An asparagine on one of the target's helices sat at the meeting point of a nanobody's CDR3 loop and framework, between an aspartate and a glutamate on one side and another aspartate on the other. The target was a MerR-family transcriptional regulator from Eubacteriales, possibly a single domain of it. All structures and binding effects here were model predictions, and experiments might show otherwise.

Target sequence: MYTMKQTCKKVGMTYEALKFYCNEGLVPNVRRDLNNRRVFDENDVLWITSLTCLKNLGMSIKDMKAYIDLCMQGQSTIPERKTILNELKESLQKKWTTCGKASTTLIISSSFMMMCFPEKQNTIVT

Starting nanobody: QVQLVESGGGLVQAGGSLRLSCAASGSSLENYYTGWYRQAPGKQRELVAAIIFFGYIFYADSVKGRFTLSRDNAKNTVYLQMNSLKPEDTAVYYCTVYYGGSYWGQGTQVTVSS

Here is the predicted structure of the unmutated complex.
């Protein structure tokens, strides 16, 4: 389990930004220790890292909250979640393409993954 | 409510193969983050492989090219195919899903003898 400060270092966020994510419900069901301090496991760290990546690519906080709310409702919302993810993926690819930058047009590629998970740069692309 | 049951661990000689399975109940794995972590004795738990947003799959550098993560949505099961096993791969392997928070299986032991 990691503290707020340790988690900030692992995901590359300020303390204030991580506090905001937690307060907005973007990190669902965050556990607390005996002193009522937030604690995070390795899977929370992966989740938060991926959200910072999506935010940096232009996904709004509003859209993140809406997606997470659907996740919390369970499997009945899977069709809606697929639609949202597909539309987001298309929008992000279109946004990078219209920028006309070769180094920035690989939003769903290995370049995108290197930007979001630099210690995982050697991870195989799908 | 999500329950994860791992299977497929065991003892294997170096160079051998194992396939780990993780069956989920209480929720579908489709469109959730899911994958495997491992913990060797005296070590911190580390990410092995995970399916994240848009279906991208991450692999730890130490397993890249040897391990393959896959998901069968019809069986609500995630698999880790482990080939060319090394003694360094000896650990307890944990299945996870991120569904309204972090969920973990009980772990399955993988032991690779030289």
């Amino acid at each position: 389990m990691y503290t707020m400060k340790q988690t900030c270092k692992k995901v590359g966020m300020t303390y204030e930004a991580l506090k905001f994510y937690c307060n907005e419900g973007l990190v669902p069901n965050v556990r607390r220790d005996l002193n009522n301090r937030r604690v995070f496991d390795e899977n929370d760290v992966l989740w938060i890292t991926s959200l910072t990546c999506l935010k940096n690519l232009g996904m709004s906080i509003k859209d993140m909250k809406a997606y997470i709310d659907l996740c919390m409702q369970g499997q009945s919302t899977i069709p809606e979640r697929k639609t949202i993810l597909n539309e987001l993926k298309e929008s992000l690819q279109k946004k990078w393409t219209t920028c006309g930058k070769a180094s920035t047009t690989l939003i769903i590629s290995s370049s995108f993954m290197m930007m979001c998970f630099p210690e995982k740069q050697n991870t195989i692309v799908t | 409510q999500v329950q994860l049951v791992e299977s497929g661990g065991g003892l294997v000689q170096a160079g051998g193969s194992l396939r780990l399975s993780c069956a989920a109940s209480g929720s579908s794995l489709e469109n959730y983050y899911t994958g495997w972590y491992r913990q060797a004795p005296g070590k911190q738990r580390e990410l092995v492989a995970a399916i994240i947003f848009f279906g991208y799959i991450f692999y730890a550098d130490s397993v890249k090219g040897r391990f393959t993560l896959s998901r069968d949505n019809a069986k609500n099961t995630v698999y880790l195919q482990m080939n060319s096993l090394k003694p360094e791969d000896t650990a307890v392997y944990y299945c996870t899903v991120y569904y309204g928070g972090s969920y973990w299986g009980q772990g399955t032991q993988v032991t690779v003898s030289s």

Numbering ran sequentially along each chain, without an antibody scheme. The asparagine was target Asn43, hydrogen-bonded to binder Ser102 and the backbone of Val97. The binder's CDR2 covered a hydrophobic surface around target Leu54, and its CDR1 reached target Tyr67 and Lys82. Each mutant was compared with the parent, the best design up to that point.

The first mutant, with tryptophan in place of Tyr56 in the binder's CDR2, was predicted to bind worse. Tyrosine had rested on target Met113, whereas the indole met Cys116. The larger ring may have fitted this hydrophobic surface less well.

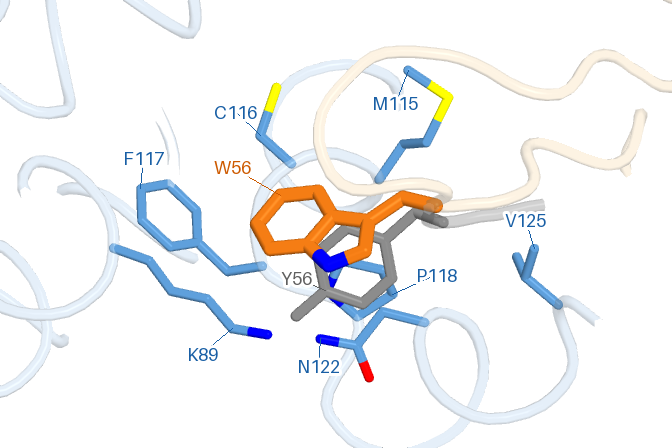
Tryptophan in place of Tyr56 near target Cys116 and Phe117, with the old side chain gray, the new one orange and target residues blue. Each close-up shows one of several predicted models, with close polar atoms joined by dashes; the discussion ignores those that don't recur across predictions.

Alanine in place of Gly100 in CDR3 was predicted to be neutral. The backbone hydrogen bond to target Asn29 survived, and the residue gained contact with Met72. There seemed to be room for a methyl group but little reward for it, and glycine stayed.

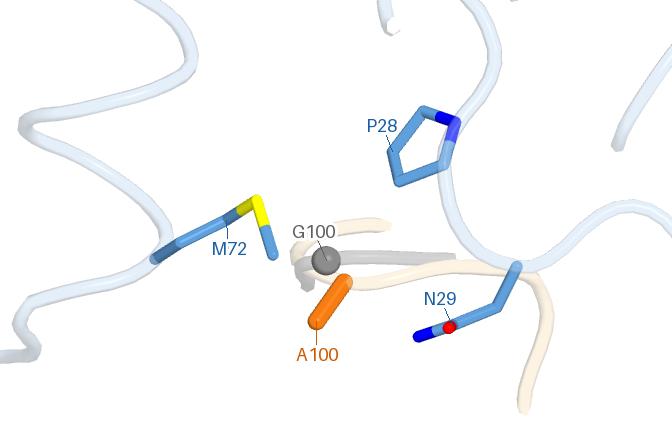
Alanine in place of Gly100, with target Pro28, Asn29 and Met72.

Tyrosine in place of Asn31 in CDR1 was expected to reduce affinity. Asparagine had touched target Lys82 and hydrogen-bonded through its backbone to Tyr67. The tyrosine lay against target Ile78 in a shifted pose, suggesting that its bulk displaced the loop at the cost of that bond.

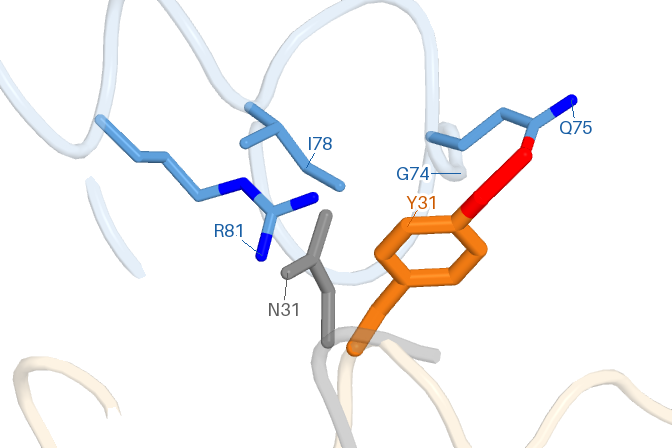
Tyrosine in place of Asn31 near target Ile78 and Arg81, with the old binder laid onto the new pose.

With glutamine in place of Ser102 in CDR3, the mutant was predicted to bind far worse. Serine had hydrogen-bonded to target Asp41 and Asn43. The mutant could not be placed with confidence, so the cause was uncertain, but glutamine may have been too long for these close partners.

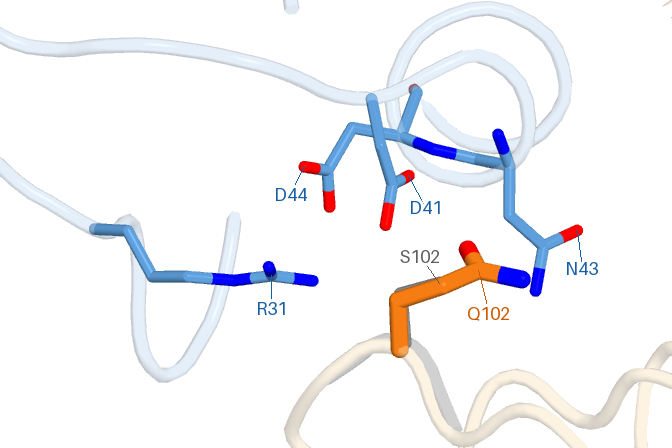
Glutamine in place of Ser102 near target Asp41 and Asn43, with the mutant laid onto the parent's pose.

Serine in place of Thr96 in CDR3 left predicted binding about the same. Both residues only grazed target Asn43, so threonine's methyl group apparently contributed little. The edit was not kept.

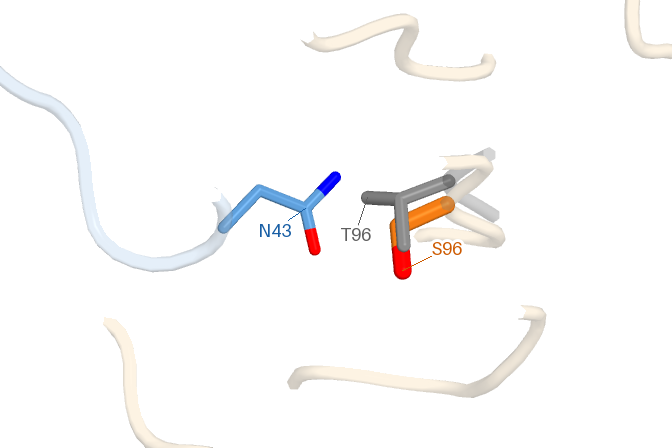
Serine in place of Thr96, beside target Asn43.

Arginine in place of Ser28 in CDR1 was predicted to be deleterious. It lay along target Gln75 and Ile78, which serine had hardly reached, but binder Tyr32 lost its hold on target Arg81. An added positive charge near target Arg81 and Lys82 may have been unfavorable.

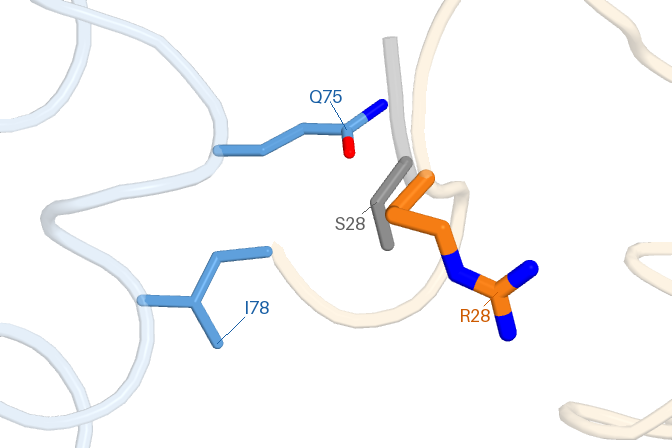
Arginine in place of Ser28, with target Gln75 and Ile78.

A mutant with tryptophan in place of Tyr32 in CDR1 scored about level with the parent. Tyrosine had hydrogen-bonded to target Arg81 and the backbone of Cys71. In a shifted pose, tryptophan exchanged those bonds for contact with target Trp47 and Met72 while still touching Cys71. The trade appeared even, and the parent stood.

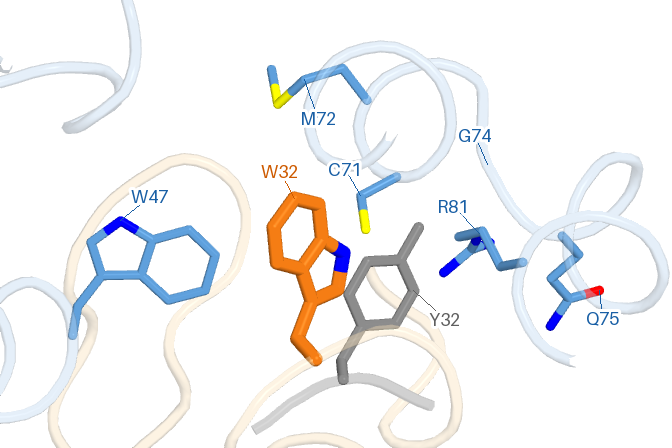
Tryptophan in place of Tyr32, among target Trp47, Cys71, Met72 and Arg81.

Threonine in place of Tyr33 in CDR1, together with leucine in place of Tyr99 in CDR3, was predicted to boost binding. Tyr33 had leaned on target Trp47 and hydrogen-bonded to Ser50, while the smaller threonine touched Leu46. Leucine lost Tyr99's contact with target Gly74 and found no lasting partner. Binder Phe53 now reached target Trp47 and Tyr67, perhaps using space that Tyr33 had vacated. Neither edit could be credited alone, and both entered the new parent.

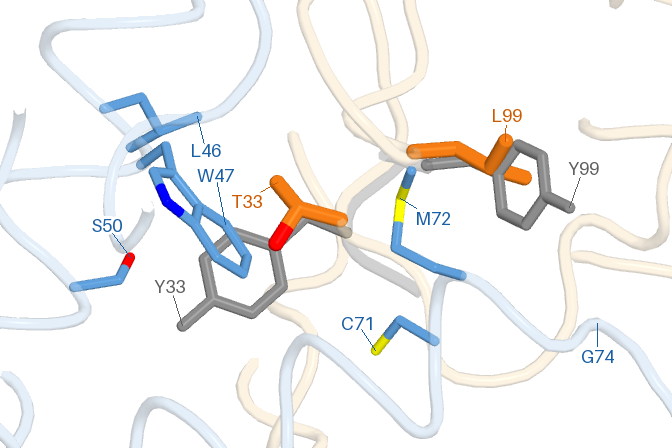
Threonine in place of Tyr33 and leucine in place of Tyr99, with target Leu46, Trp47, Ser50 and Gly74.

Histidine in place of Ser28, combined with leucine in place of Ala50 in CDR2, was expected to reduce affinity sharply. In the parent, serine touched target Gln75 and alanine brushed Leu46. No reliable pose emerged for the mutant. Either larger side chain might have crowded the interface, but their effects could not be separated.

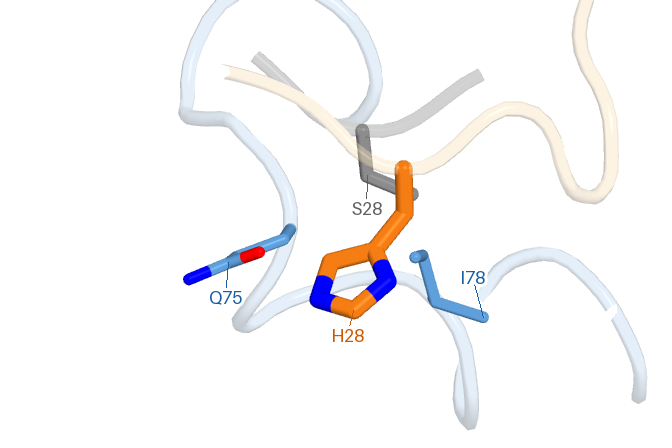
Histidine in place of Ser28, with target Gln75 and Ile78.

The mutant carrying alanine in place of Tyr32 was predicted to bind better. Tyrosine's contact and backbone hydrogen bond with target Cys71 disappeared, and alanine made no stable contact. Binder Leu99, however, now settled against Cys71. Removing the ring plausibly opened that spot to leucine, which the equally bulky or bulkier aromatic residues tried at position 32 might obstruct. This mutant became the parent.

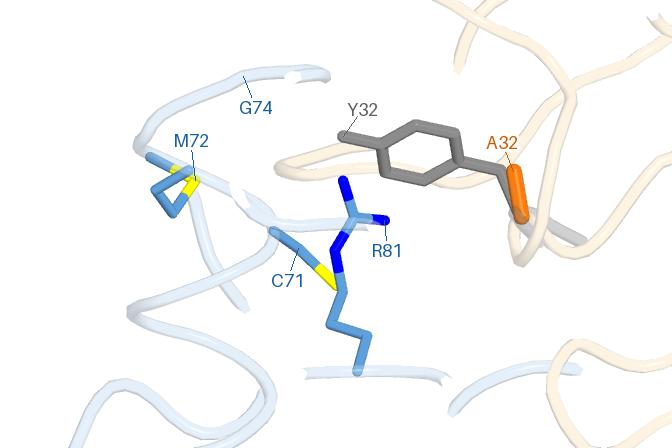
Alanine in place of Tyr32, with target Cys71, Met72 and Arg81.

Tyrosine in place of Leu99 and asparagine in place of Ser102 were together predicted to diminish binding. Tyrosine still touched target Cys71, and asparagine still hydrogen-bonded to Asp41 and Asn43, although the pose moved. The contacts did not explain the loss or show which edit caused it.

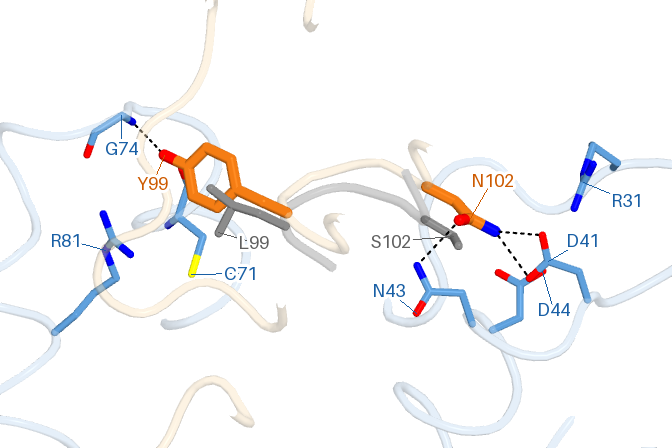
Tyrosine in place of Leu99 and asparagine in place of Ser102, with target Cys71, Asp41 and Asn43.

Aspartate in place of both Thr33 and Leu99 gave a mutant that scored far below the parent in the predictions. Threonine had sat at the edge of target Leu46 and Trp47, and leucine against Cys71. The mutant's position was too uncertain to interpret. Charged groups are costly to strip of water beside such nonpolar residues, which may have counted against either edit.

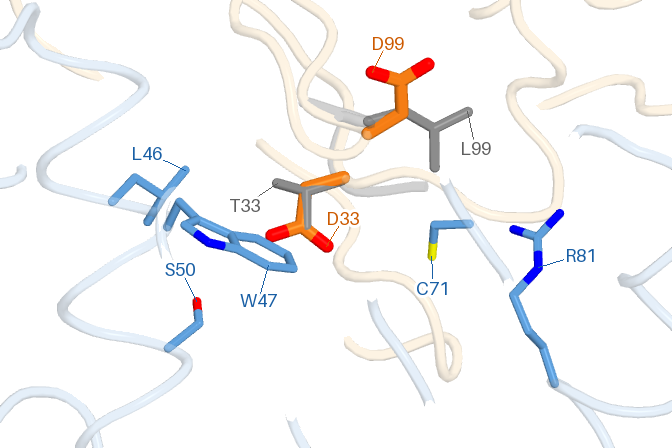
Aspartate in place of Thr33 and Leu99 near target Leu46, Trp47 and Cys71, with the mutant laid onto the parent's pose.

Phenylalanine in place of Asn31, paired with proline in place of Gly100, was predicted to be strongly deleterious. Phenylalanine met target Ile78, Lys82 and Leu85, and proline met Pro28, Trp47, Cys71 and Met72. Yet the backbone hydrogen bonds to target Tyr67 and Asn29 were both lost, and proline has no amide hydrogen to donate. The added nonpolar contact apparently could not replace these bonds, though neither edit was tested alone.

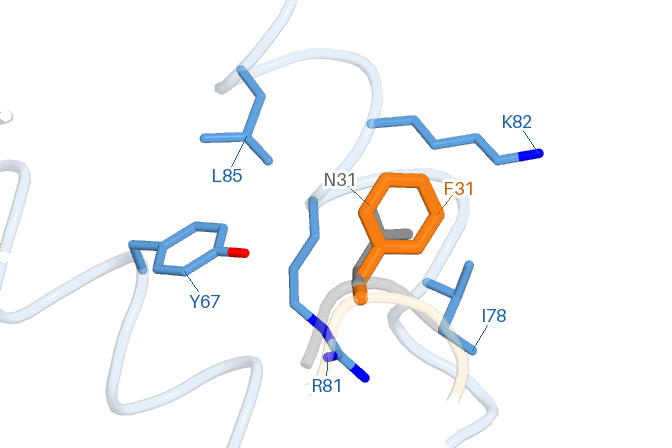
Phenylalanine in place of Asn31, with target Tyr67, Ile78, Lys82 and Leu85.

With histidine in place of Phe53 in CDR2, predicted binding fell steeply. Phenylalanine had nestled among target Trp47, Leu54, Tyr67 and Leu85. Histidine lost Leu85 and formed hydrogen bonds to target Ser50 and Tyr67, while binder Asn31 lost its own bond to Tyr67. This largely hydrophobic pocket seemed to prefer a nonpolar ring even when a polar one found partners.

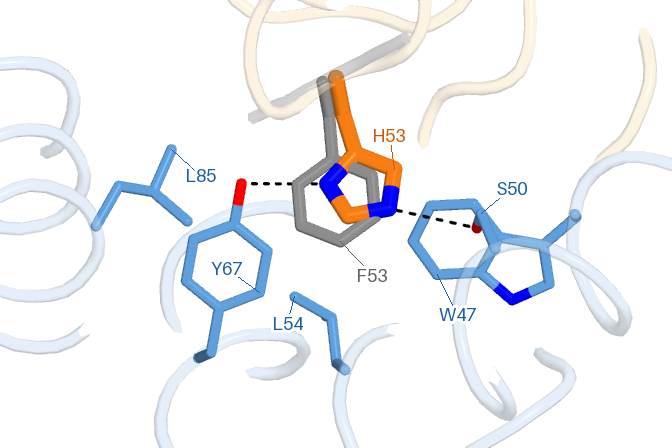
Histidine in place of Phe53, among target Trp47, Ser50, Leu54, Tyr67 and Leu85.

Alanine in place of Ser28, along with leucine in place of Phe54 in CDR2, was predicted to bind worse. Alanine touched target Gln75, which serine had only skimmed. The new leucine kept contact with target Leu54 and added Leu85 and Leu88, but let go of Phe112. Losing that aromatic pairing was a possible cause, though this mutant could not separate the edits.

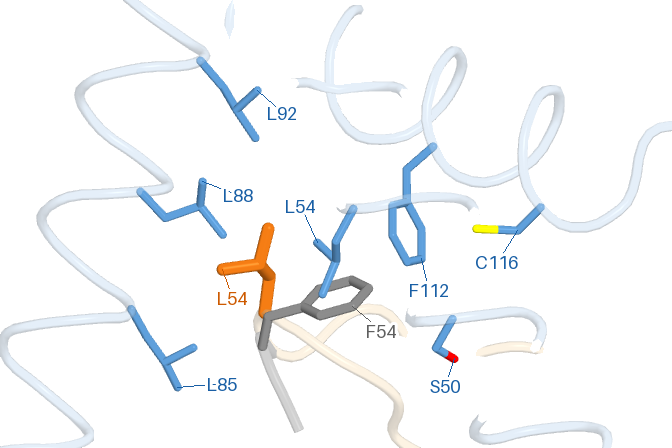
Leucine in place of Phe54, with target Leu54, Leu85, Leu88 and Phe112.

Alanine in place of Thr33 was expected to reduce affinity greatly. Threonine's light contact with target Leu46 and Trp47 vanished and the pose shifted, with binder Asn31 losing its bond to target Tyr67 and binder Phe53 leaving target Leu85. Threonine's branched side chain may have held the neighboring loops in position, mattering more than its own contacts suggested.

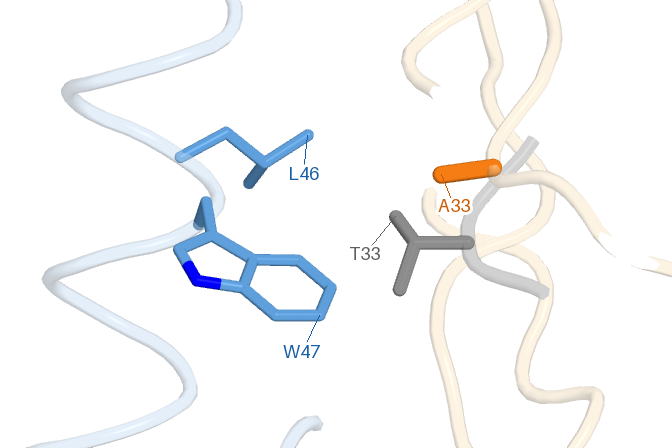
Alanine in place of Thr33, with target Leu46 and Trp47.

On its own, leucine in place of Phe54 was predicted to diminish binding. It gave up target Leu54 and Phe112 for Leu85, Leu88 and Lys89. This edit was therefore enough to account for the loss seen when it accompanied Ala28. Both mutants lost target Phe112, suggesting that an aromatic ring spanned this patch better than leucine did.

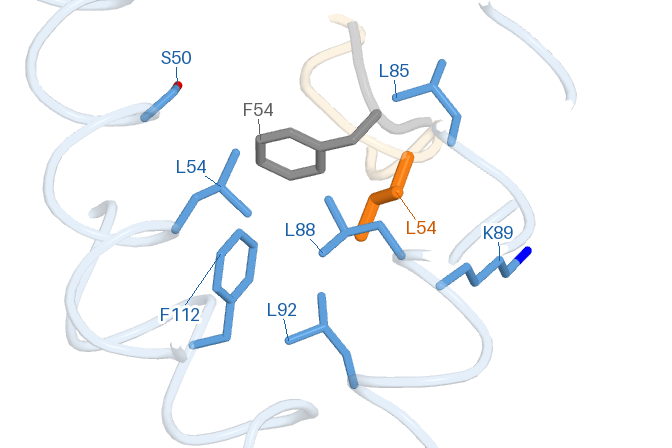
Leucine in place of Phe54, with target Leu54, Leu85, Leu88, Lys89 and Phe112.

The best design overall carried alanine in place of Tyr32, threonine in place of Tyr33 and leucine in place of Tyr99. It was predicted to bind better than the starting nanobody, and its interface was modelled with confidence.

Final nanobody: QVQLVESGGGLVQAGGSLRLSCAASGSSLENATTGWYRQAPGKQRELVAAIIFFGYIFYADSVKGRFTLSRDNAKNTVYLQMNSLKPEDTAVYYCTVYLGGSYWGQGTQVTVSS

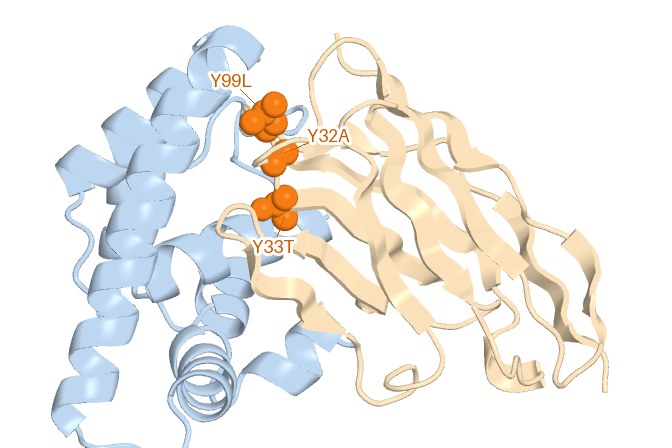
The final complex, with the target pale blue, the binder pale orange and side chains that differ from the start as orange spheres.

At the target's polar patch, the predictions favored short Ser102 on the binder to bond with target Asp41 and Asn43. Binder Tyr37, Arg45, Val97, Tyr98 and Trp104 completed the network from target Asp41 to Asp44, and binder Glu30 formed a salt bridge with target Lys82, although none of these was varied. The favored designs also preserved the backbone bonds from binder Asn31 to target Tyr67 and from binder position 100, as glycine or alanine, to target Asn29.

On the hydrophobic surface, the predictions favored binder Phe53 in the pocket by target Trp47, binder Phe54 against target Phe112, and tyrosine over tryptophan at position 56. They preferred small Ala32 and branched, uncharged Thr33, with Leu99 resting on target Cys71. They weighed against bulk at binder positions 28 and 31, glutamine at 102, a polar ring at 53, leucine at 54 and alanine at 33. Aspartate at 33 or 99, leucine at 50 and proline at 100 were also suspect, though seen only in paired edits.